# Antibody replacements against a rhodanese domain-containing protein

Target, a rhodanese domain-containing protein from Rhodospirillales: MLKTLLSGLGLNRSANAMSDQIKTVDAATVMGWLKDGSAVIVDVREPHEHRAGHIPGATLVPLSRFDPACVPDATGKHLVFHCQSGRRCGPASAKMVAGGYTGDIHRLSGGMAAWMAASGPVER

Starting antibody Fv: VH: QITLKESGPTLVKPTQTLTLTCTFSGFSLKDSFLKLSWIRQPPGKALEWLALIVGDNIKRNNPSLKSRLTVTKDTSKNQVVLTMTNMDPVDTATYYCARLALPPSLAYWGQGTLVTVSS VL: DIQMTQSPSSLSTSVGDRVTITCRASQGISNHLAWYQQKPGKAPKLLIYEISRLQSGVASRFSGSGSGTDFTFTISSLQPEDVATYFCQQHENGRYTFGQGTKLEIK

A model of the two together, with the target as the first chain:
Amino acid sequence: MLKTLLSGLGLNRSANAMSDQIKTVDAATVMGWLKDGSAVIVDVREPHEHRAGHIPGATLVPLSRFDPACVPDATGKHLVFHCQSGRRCGPASAKMVAGGYTGDIHRLSGGMAAWMAASGPVER
Amino acid sequence: QITLKESGPTLVKPTQTLTLTCTFSGFSLKDSFLKLSWIRQPPGKALEWLALIVGDNIKRNNPSLKSRLTVTKDTSKNQVVLTMTNMDPVDTATYYCARLALPPSLAYWGQGTLVTVSS
Amino acid sequence: DIQMTQSPSSLSTSVGDRVTITCRASQGISNHLAWYQQKPGKAPKLLIYEISRLQSGVASRFSGSGSGTDFTFTISSLQPEDVATYFCQQHENGRYTFGQGTKLEIK
């Protein structure tokens, strides 16, 4: 019985593994991680959006030309993708997983609007 | 605490294959999404990017040299290996390995190794 | 390929002077630009990343600015230990392209 369940799960391992790696987190959680130095923030928006305001210390890796080589090393920390309206982190997350990334990828719920509504600091 | 060191021959004859090894400490290939680059600098000239390896599955070569370059990773030895075929005197240069850091910039460099290609 | 053009190719000036080096990209590179210092016989050292952010342990007299295709590196007051070659580097398109370098000397 247990072996049959594991075999069935194994048939969908790559799809389930990517689904299990992508998490949603709220602004309050990310602010806590910033305060204790445990967050690596990646802004996957376009350059003009980044210049208009971003989470402090965020590294710009635009979704339109997303390159896993440009994503900072998040070993021992929480990798957070700064996603916004209409644009999904799916292609970016898929490229990370294909490159061998095995950690969690945290998506900020509600984007910059939720961040600002929670009084999150903004850097230009 | 992160260190990188290049090793390999310092003299190579034209047409031979160069093999260079980058050995690093202060982190493990098994435990990181490693981003490592090979760069060379001919004496008195500009730096030239050769190759990049990211994690297990992403390898990129300078397109002007791509058929000559192979990069492989040996996690058990904590090493990355560059192979460059058909060496020519114009390939005489100091060869560096460097690790990309946060953000992706070349923050950790080896000391470099001068490779001379001559008869 | 994105080409990086530095100016000037060499510069000779006095201790205490303000030094300015420019770097021009052949197309937009957003903020994917870094500056390095290289002393003779040594590996390059990262000074500035993301146009204007100082690497840890780098003196505050070094600064960077610019946007789009035009970037500037500044030493506010030249010191004797700043004699080196300086170069920019971009990583916008997943390929790493270096400027040709600027050799800085003291008169």
């Amino acid at each position: 019985m247990l072996k049959t369940l594991l075999s069935g799960l194994g048939l969908n391992r790559s799809a389930n593994a990517m689904s299990d790696q992508i998490k949603t987190v709220d602004a309050a959680t990310v602010m806590g991680w910033l305060k204790d130095g445990s967050a690596v923030i990646v802004d996957v928006r376009e350059p003009h959006e980044h210049r208009a305001g971003h989470i402090p210390g965020a590294t710009l890796v635009p979704l339109s030309r997303f390159d896993p080589a440009c994503v900072p090393d998040a070993t021992g920390k929480h990798l957070v993708f700064h996603c916004q309206s209409g644009r999904r982190c799916g292609p970016a997350s898929a490229k990370m997983v294909a490159g061998g990334y095995t950690g969690d990828i945290h998506r900020l719920s509600g984007g910059m609007a939720a961040w600002m509504a929670a009084s999150g600091p903004v850097e230009r | 605490q992160i260190t990188l060191k290049e090793s390999g021959p310092t003299l190579v004859k034209p047409t031979q294959t160069l093999t260079l090894t980058c050995t690093f400490s202060g982190f493990s290939l098994k435990d990181s999404f490693l981003k490592l680059s090979w760069i060379r600098q001919p004496p008195g000239k500009a730096l030239e990017w050769l190759a990049l390896i990211v994690g297990d599955n992403i390898k990129r070569n300078n397109p002007s040299l791509k058929s000559r370059l192979t990069v492989t990773k040996d996690t058990s030895k904590n090493q990355v290996v560059l192979t460059m075929t058909n060496m020519d005197p114009v390939d005489t240069a100091t060869y560096y390995c460097a690790r990309l850091a946060l953000p992706p910039s070349l923050a950790y460099w080896g000391q470099g190794t001068l490779v001379t290609v001559s008869s | 390929d994105i080409q990086m053009t530095q100016s000037p190719s060499s510069l000779s000036t006095s201790v205490g002077d303000r030094v300015t080096i420019t770097c021009r990209a052949s197309q937009g590179i957003s903020n994917h630009l870094a500056w390095y210092q290289q002393k003779p016989g040594k590996a390059p050292k990262l000074l500035i990343y993301e146009i204007s952010r100082l690497q840890s342990g780098v003196a505050s007299r070094f600064s960077g600015s610019g946007s789009g295709t035009d970037f500037t590196f500044t030493i506010s007051s030249l010191q004797p230990e700043d004699v080196a070659t300086y170069f920019c580097q971009q990583h916008e398109n997943g390929r790493y392209t270096f400027g040709q370098g600027t050799k800085l000397e003291i008169k």

The site centres on target residues D67 to T75, including helical P68, A69 and C70. Around them lie the target loop from G57 to R65, the stretch from M96 to Y101, and E123.

Antibody residues are marked HC (heavy chain) or LC (light chain) and numbered sequentially along each chain; unmarked residues belong to the target. Each candidate is built on the current lead, initially the starting Fv, and compared with it. All structures and outcomes are computed, not measured, so real binding may differ.

## Candidate 1

Problem: HC R99 forms a salt bridge with D73, and LC Y96 grazes A69. What is the likely effect of HC R99S with LC Y96N?

Solution: Likely no real change in predicted binding, so neither is kept. Neither new residue holds a steady contact. Several heavy-chain contacts with A98 and G99 disappear, while LC R53 gains packing and a backbone hydrogen bond at G57, which may compensate.

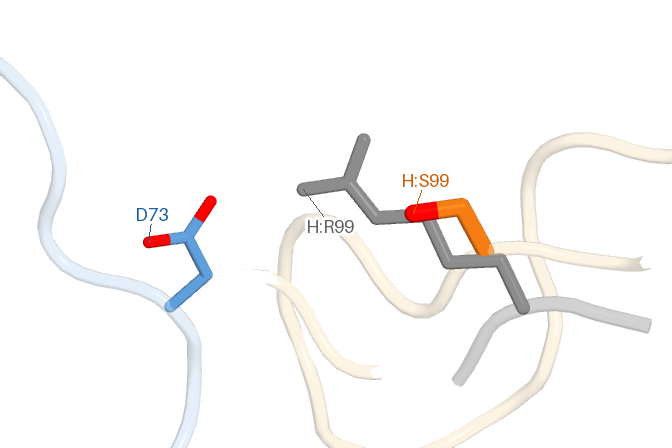
HC R99S near target D73, with the old side chain gray, the new one orange and the target blue. These views use one predicted model apiece and draw its polar contacts as dashes; the text goes by what most predictions agree on, which may be fewer bonds.

## Candidate 2

Problem: HC F33 lies against P68, M96, G99, G100 and Y101. Does HC F33S do anything to binding?

Solution: Yes, it is predicted to weaken it, and the current lead stays. The antibody can no longer be placed reliably on the target. Serine is probably too small and polar to cover this largely nonpolar patch.

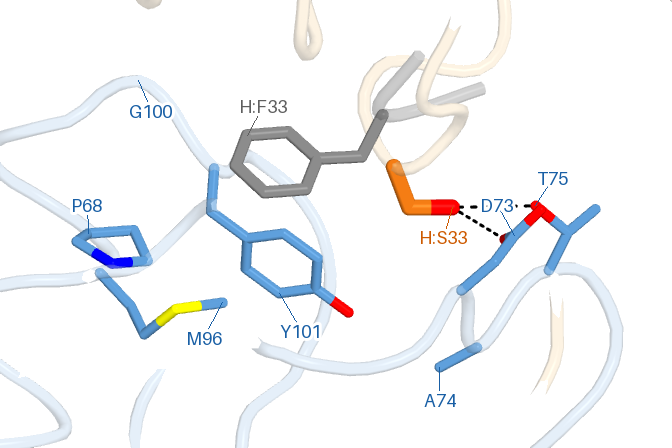
HC F33S with target P68, D73, M96, G100 and Y101.

## Candidate 3

Problem: HC K35 rests on A69 and hydrogen-bonds to the V71 backbone, while HC P104 sits against C70. Is HC K35M with HC P104V an upgrade?

Solution: No, it is a large predicted downgrade and is dropped. The modelled complex is too uncertain to show new contacts. Methionine lacks lysine's hydrogen-bonding amine, and valine may reshape CDR-H3, but their effects cannot be separated.

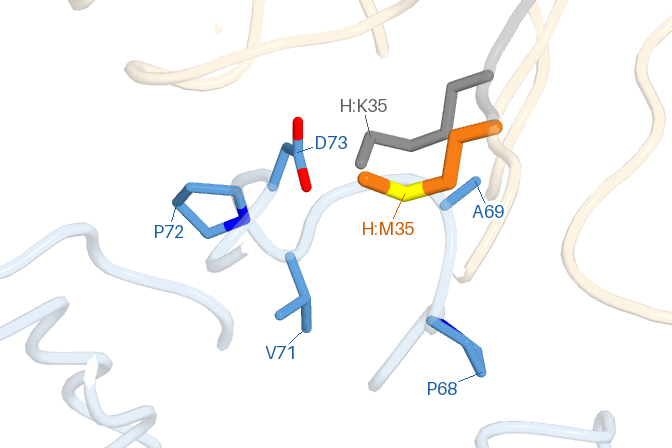
HC K35M with target P68, A69, V71, P72 and D73.

## Candidate 4

Problem: LC H91, in CDR-L3, only brushes C70. Is LC H91F beneficial, detrimental or neutral?

Solution: Strongly beneficial in the prediction, and it becomes the current lead. LC F91 and HC P103 now both press on C70, and HC N57 engages G99. HC L102 loses its packing with P72, LC E92 its packing with R65, and LC H32 its hydrogen bond to L60. A nonpolar ring plausibly suits the cysteine better than polar histidine does.

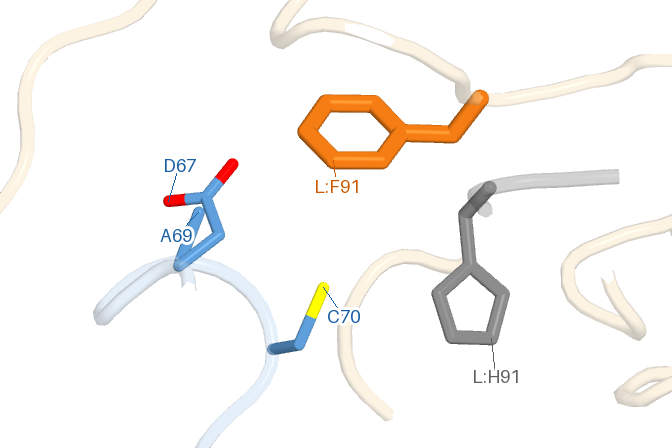
LC H91F with target D67, A69 and C70.

## Candidate 5

Problem: HC P103, in CDR-H3, leans on C70 and P72. If HC P103G is introduced, what happens to binding?

Solution: Predicted binding increases, and the replacement is kept. Glycine only skims A69 through P72, and HC N57 loses its G99 contacts. However, HC A101 gains a backbone-to-backbone hydrogen bond with D73, and LC R53 bonds to the G57 and A58 backbones. A smaller, more flexible residue may let the loop settle into a better fit.

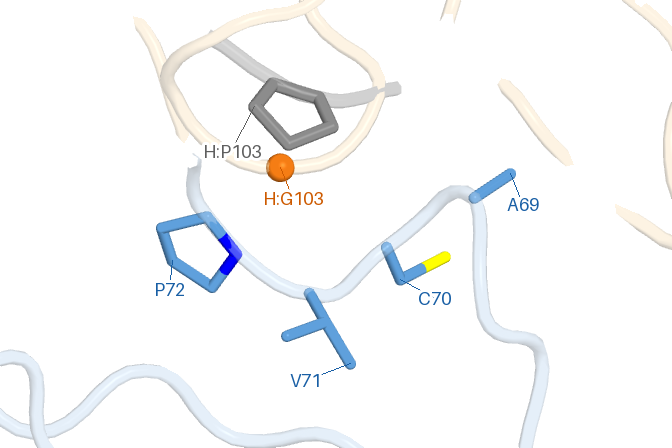
HC P103G with target A69, C70, V71 and P72.

## Candidate 6

Problem: LC Q55, in CDR-L2, has no lasting target contact. What is the likely effect of LC Q55N?

Solution: Little change is expected, and the current lead stays. The shorter amide also holds no contact. LC R53 gains a salt bridge with E123, without evident benefit.

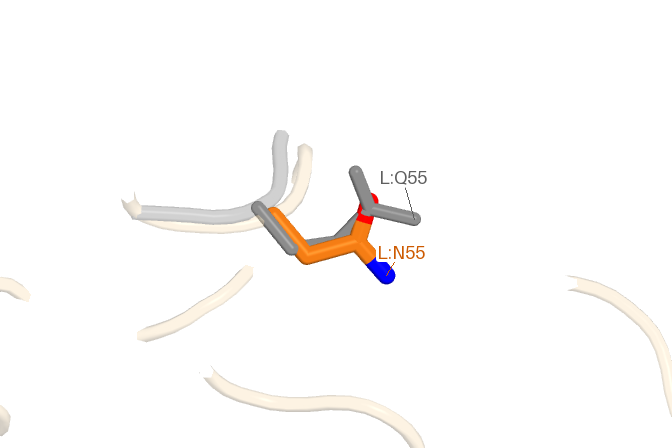
LC Q55N, with no target residue close enough to draw.

## Candidate 7

Problem: HC D31, in CDR-H1, makes no steady contact. Does HC D31N affect binding at all?

Solution: Not really; it is predicted to be neutral and is not kept. Asparagine does not engage the target either, so the lost charge probably matters little.

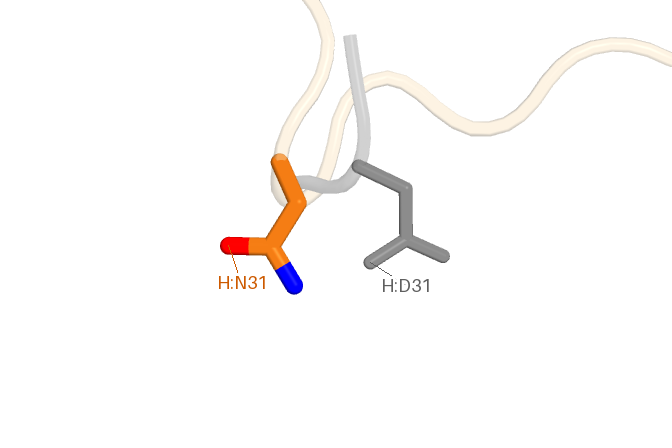
HC D31N, with no target residue in drawing range.

## Candidate 8

Problem: HC A101, in CDR-H3, shares a backbone hydrogen bond with D73. Is HC A101V an upgrade?

Solution: No, it is a predicted sideways move, so alanine stays. The bond survives, presumably because it uses no side-chain atoms. Elsewhere, LC R53 loses its hydrogen bond to G57.

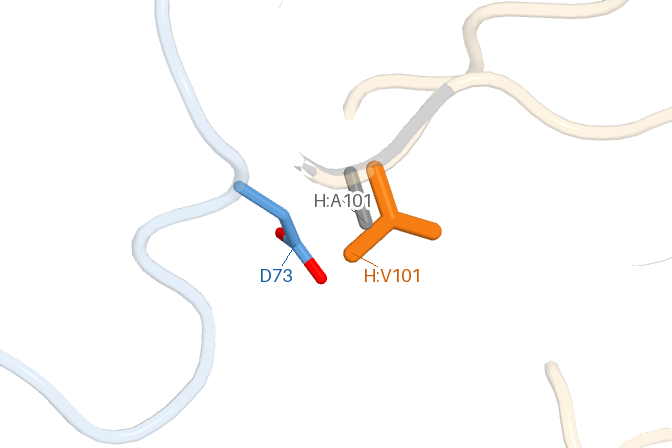
HC A101V with target D73.

## Candidate 9

Problem: HC L36, in CDR-H1, has no stable contact with the target. Which label fits HC L36I: beneficial, detrimental or neutral?

Solution: Neutral, as computed, and it is set aside. Isoleucine likewise holds no contact and probably fills the same hydrophobic role within the antibody.

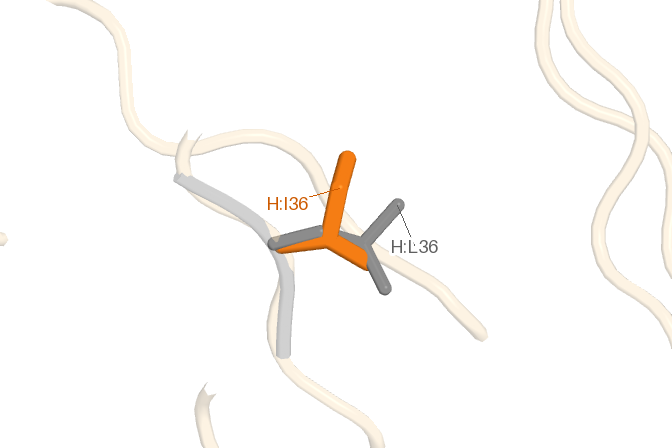
HC L36I, with no target residue near enough to show.

## Candidate 10

Problem: HC R60, in CDR-H2, forms a salt bridge with D67. What happens to binding with HC R60Y?

Solution: Predicted binding stays put, and arginine remains. Tyrosine hydrogen-bonds to D67, suggesting that a neutral donor can stand in for the positive charge.

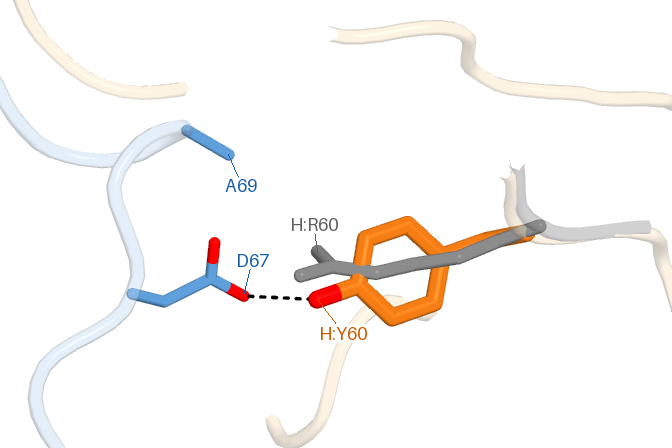
HC R60Y with target D67 and A69.

## Candidate 11

Problem: LC E50, in CDR-L2, lightly touches T59. What is the likely effect of LC E50D?

Solution: Likely no real change in modelled binding, so glutamate stays. Aspartate keeps the charge and the faint T59 contact, so shortening the side chain apparently costs little.

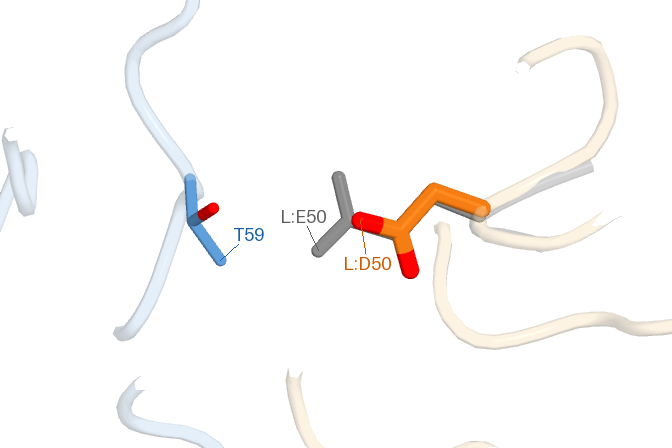
LC E50D with target T59.

## Candidate 12

Problem: LC S30, in CDR-L1, just reaches R65. Does LC S30W do anything to binding?

Solution: Not really; the prediction is neutral, and it is not kept. Tryptophan spreads over P47, L60, P62 and R65, and HC K35 gains a hydrogen bond to the A69 backbone. Meanwhile LC R53 loses its bonds to G57 and A58, and LC F91 its packing against A69. The gains and losses may cancel.

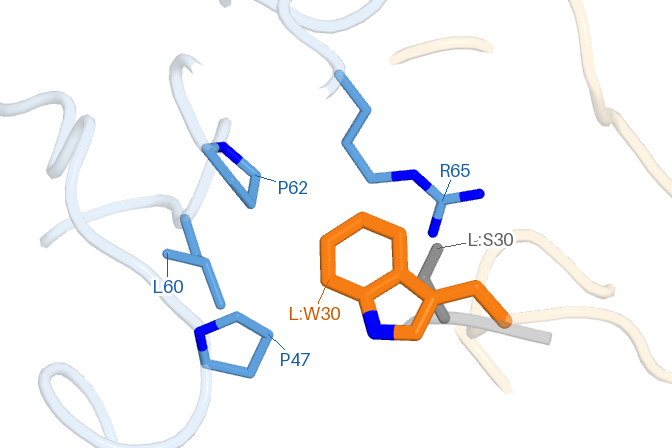
LC S30W with target P47, L60, P62 and R65.

## Candidate 13

Problem: HC S32, in CDR-H1, grazes T75, and LC H32, in CDR-L1, rests against C70. Is HC S32L with LC H32F an upgrade?

Solution: Yes, it is a predicted upgrade, and both join the current lead. HC L32 only brushes D73 and T75, while LC F32 contacts both T59 and C70. LC N31 gains a hydrogen bond to the L60 backbone, and LC E50 now packs against and hydrogen-bonds to T59. The phenyl ring may seat the light chain more closely, but neither replacement is tested alone, so the credit belongs to the pair.

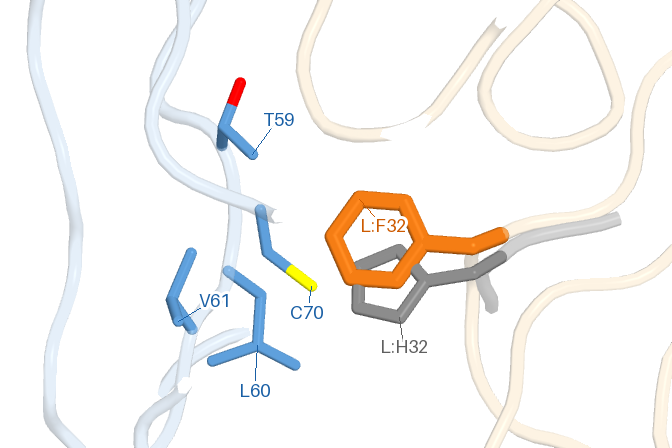
LC H32F with target T59, L60, V61 and C70.

## Candidate 14

Problem: LC S30 still makes only slight contact with R65. Is LC S30T beneficial, detrimental or neutral?

Solution: Neutral in the prediction, so serine stays. Threonine meets P47 and hydrogen-bonds to R65. As with tryptophan, extra contact brings no clear gain, perhaps because this edge of the site contributes little.

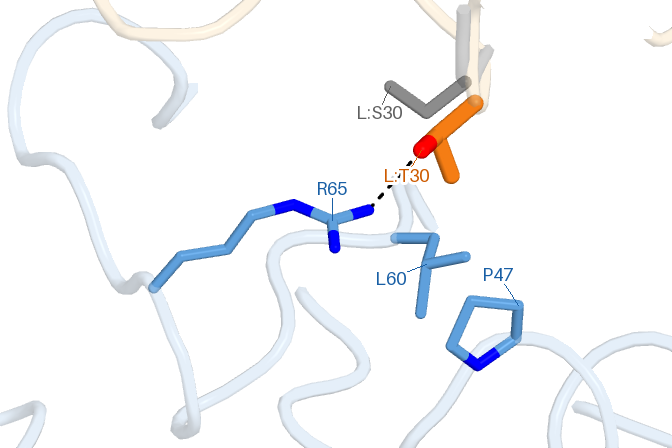
LC S30T with target P47, L60 and R65.

## The final design

Candidate 13 is the best overall, carrying HC S32L, HC P103G, LC H32F and LC H91F. It is predicted to be far better than the start, and its interface is modelled with confidence.

Final sequence: VH: QITLKESGPTLVKPTQTLTLTCTFSGFSLKDLFLKLSWIRQPPGKALEWLALIVGDNIKRNNPSLKSRLTVTKDTSKNQVVLTMTNMDPVDTATYYCARLALGPSLAYWGQGTLVTVSS VL: DIQMTQSPSSLSTSVGDRVTITCRASQGISNFLAWYQQKPGKAPKLLIYEISRLQSGVASRFSGSGSGTDFTFTISSLQPEDVATYFCQQFENGRYTFGQGTKLEIK

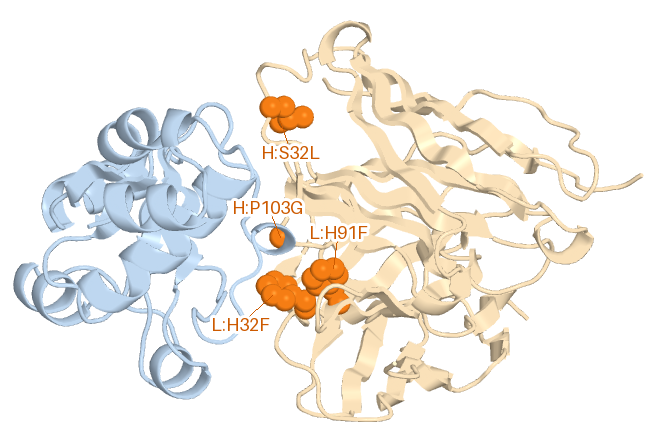
The final complex, with the target pale blue, the antibody pale orange and side chains that differ from the start as orange spheres.

## What this target wants

The predictions favor nonpolar rings around the target's P68 to C70 helix: HC F33 against P68, M96 and Y101, and LC F91 against A69 and C70. They also favor LC F32 against T59 and C70, though only tested alongside HC L32. At HC 103, glycine does better than proline.

Polar contacts surround this packing, often with the target backbone: HC K35 to V71, HC A101 to D73, LC N31 to L60, and LC R53 to G57 and A58. The salt bridges from HC R60 and HC R99 appear replaceable in the settings tried.

The predictions argue against shrinking HC F33 to serine or replacing HC K35 and HC P104 together with methionine and valine. Little gain is expected from a larger side chain at LC 30, or from conservative replacements at positions that hardly reach the target.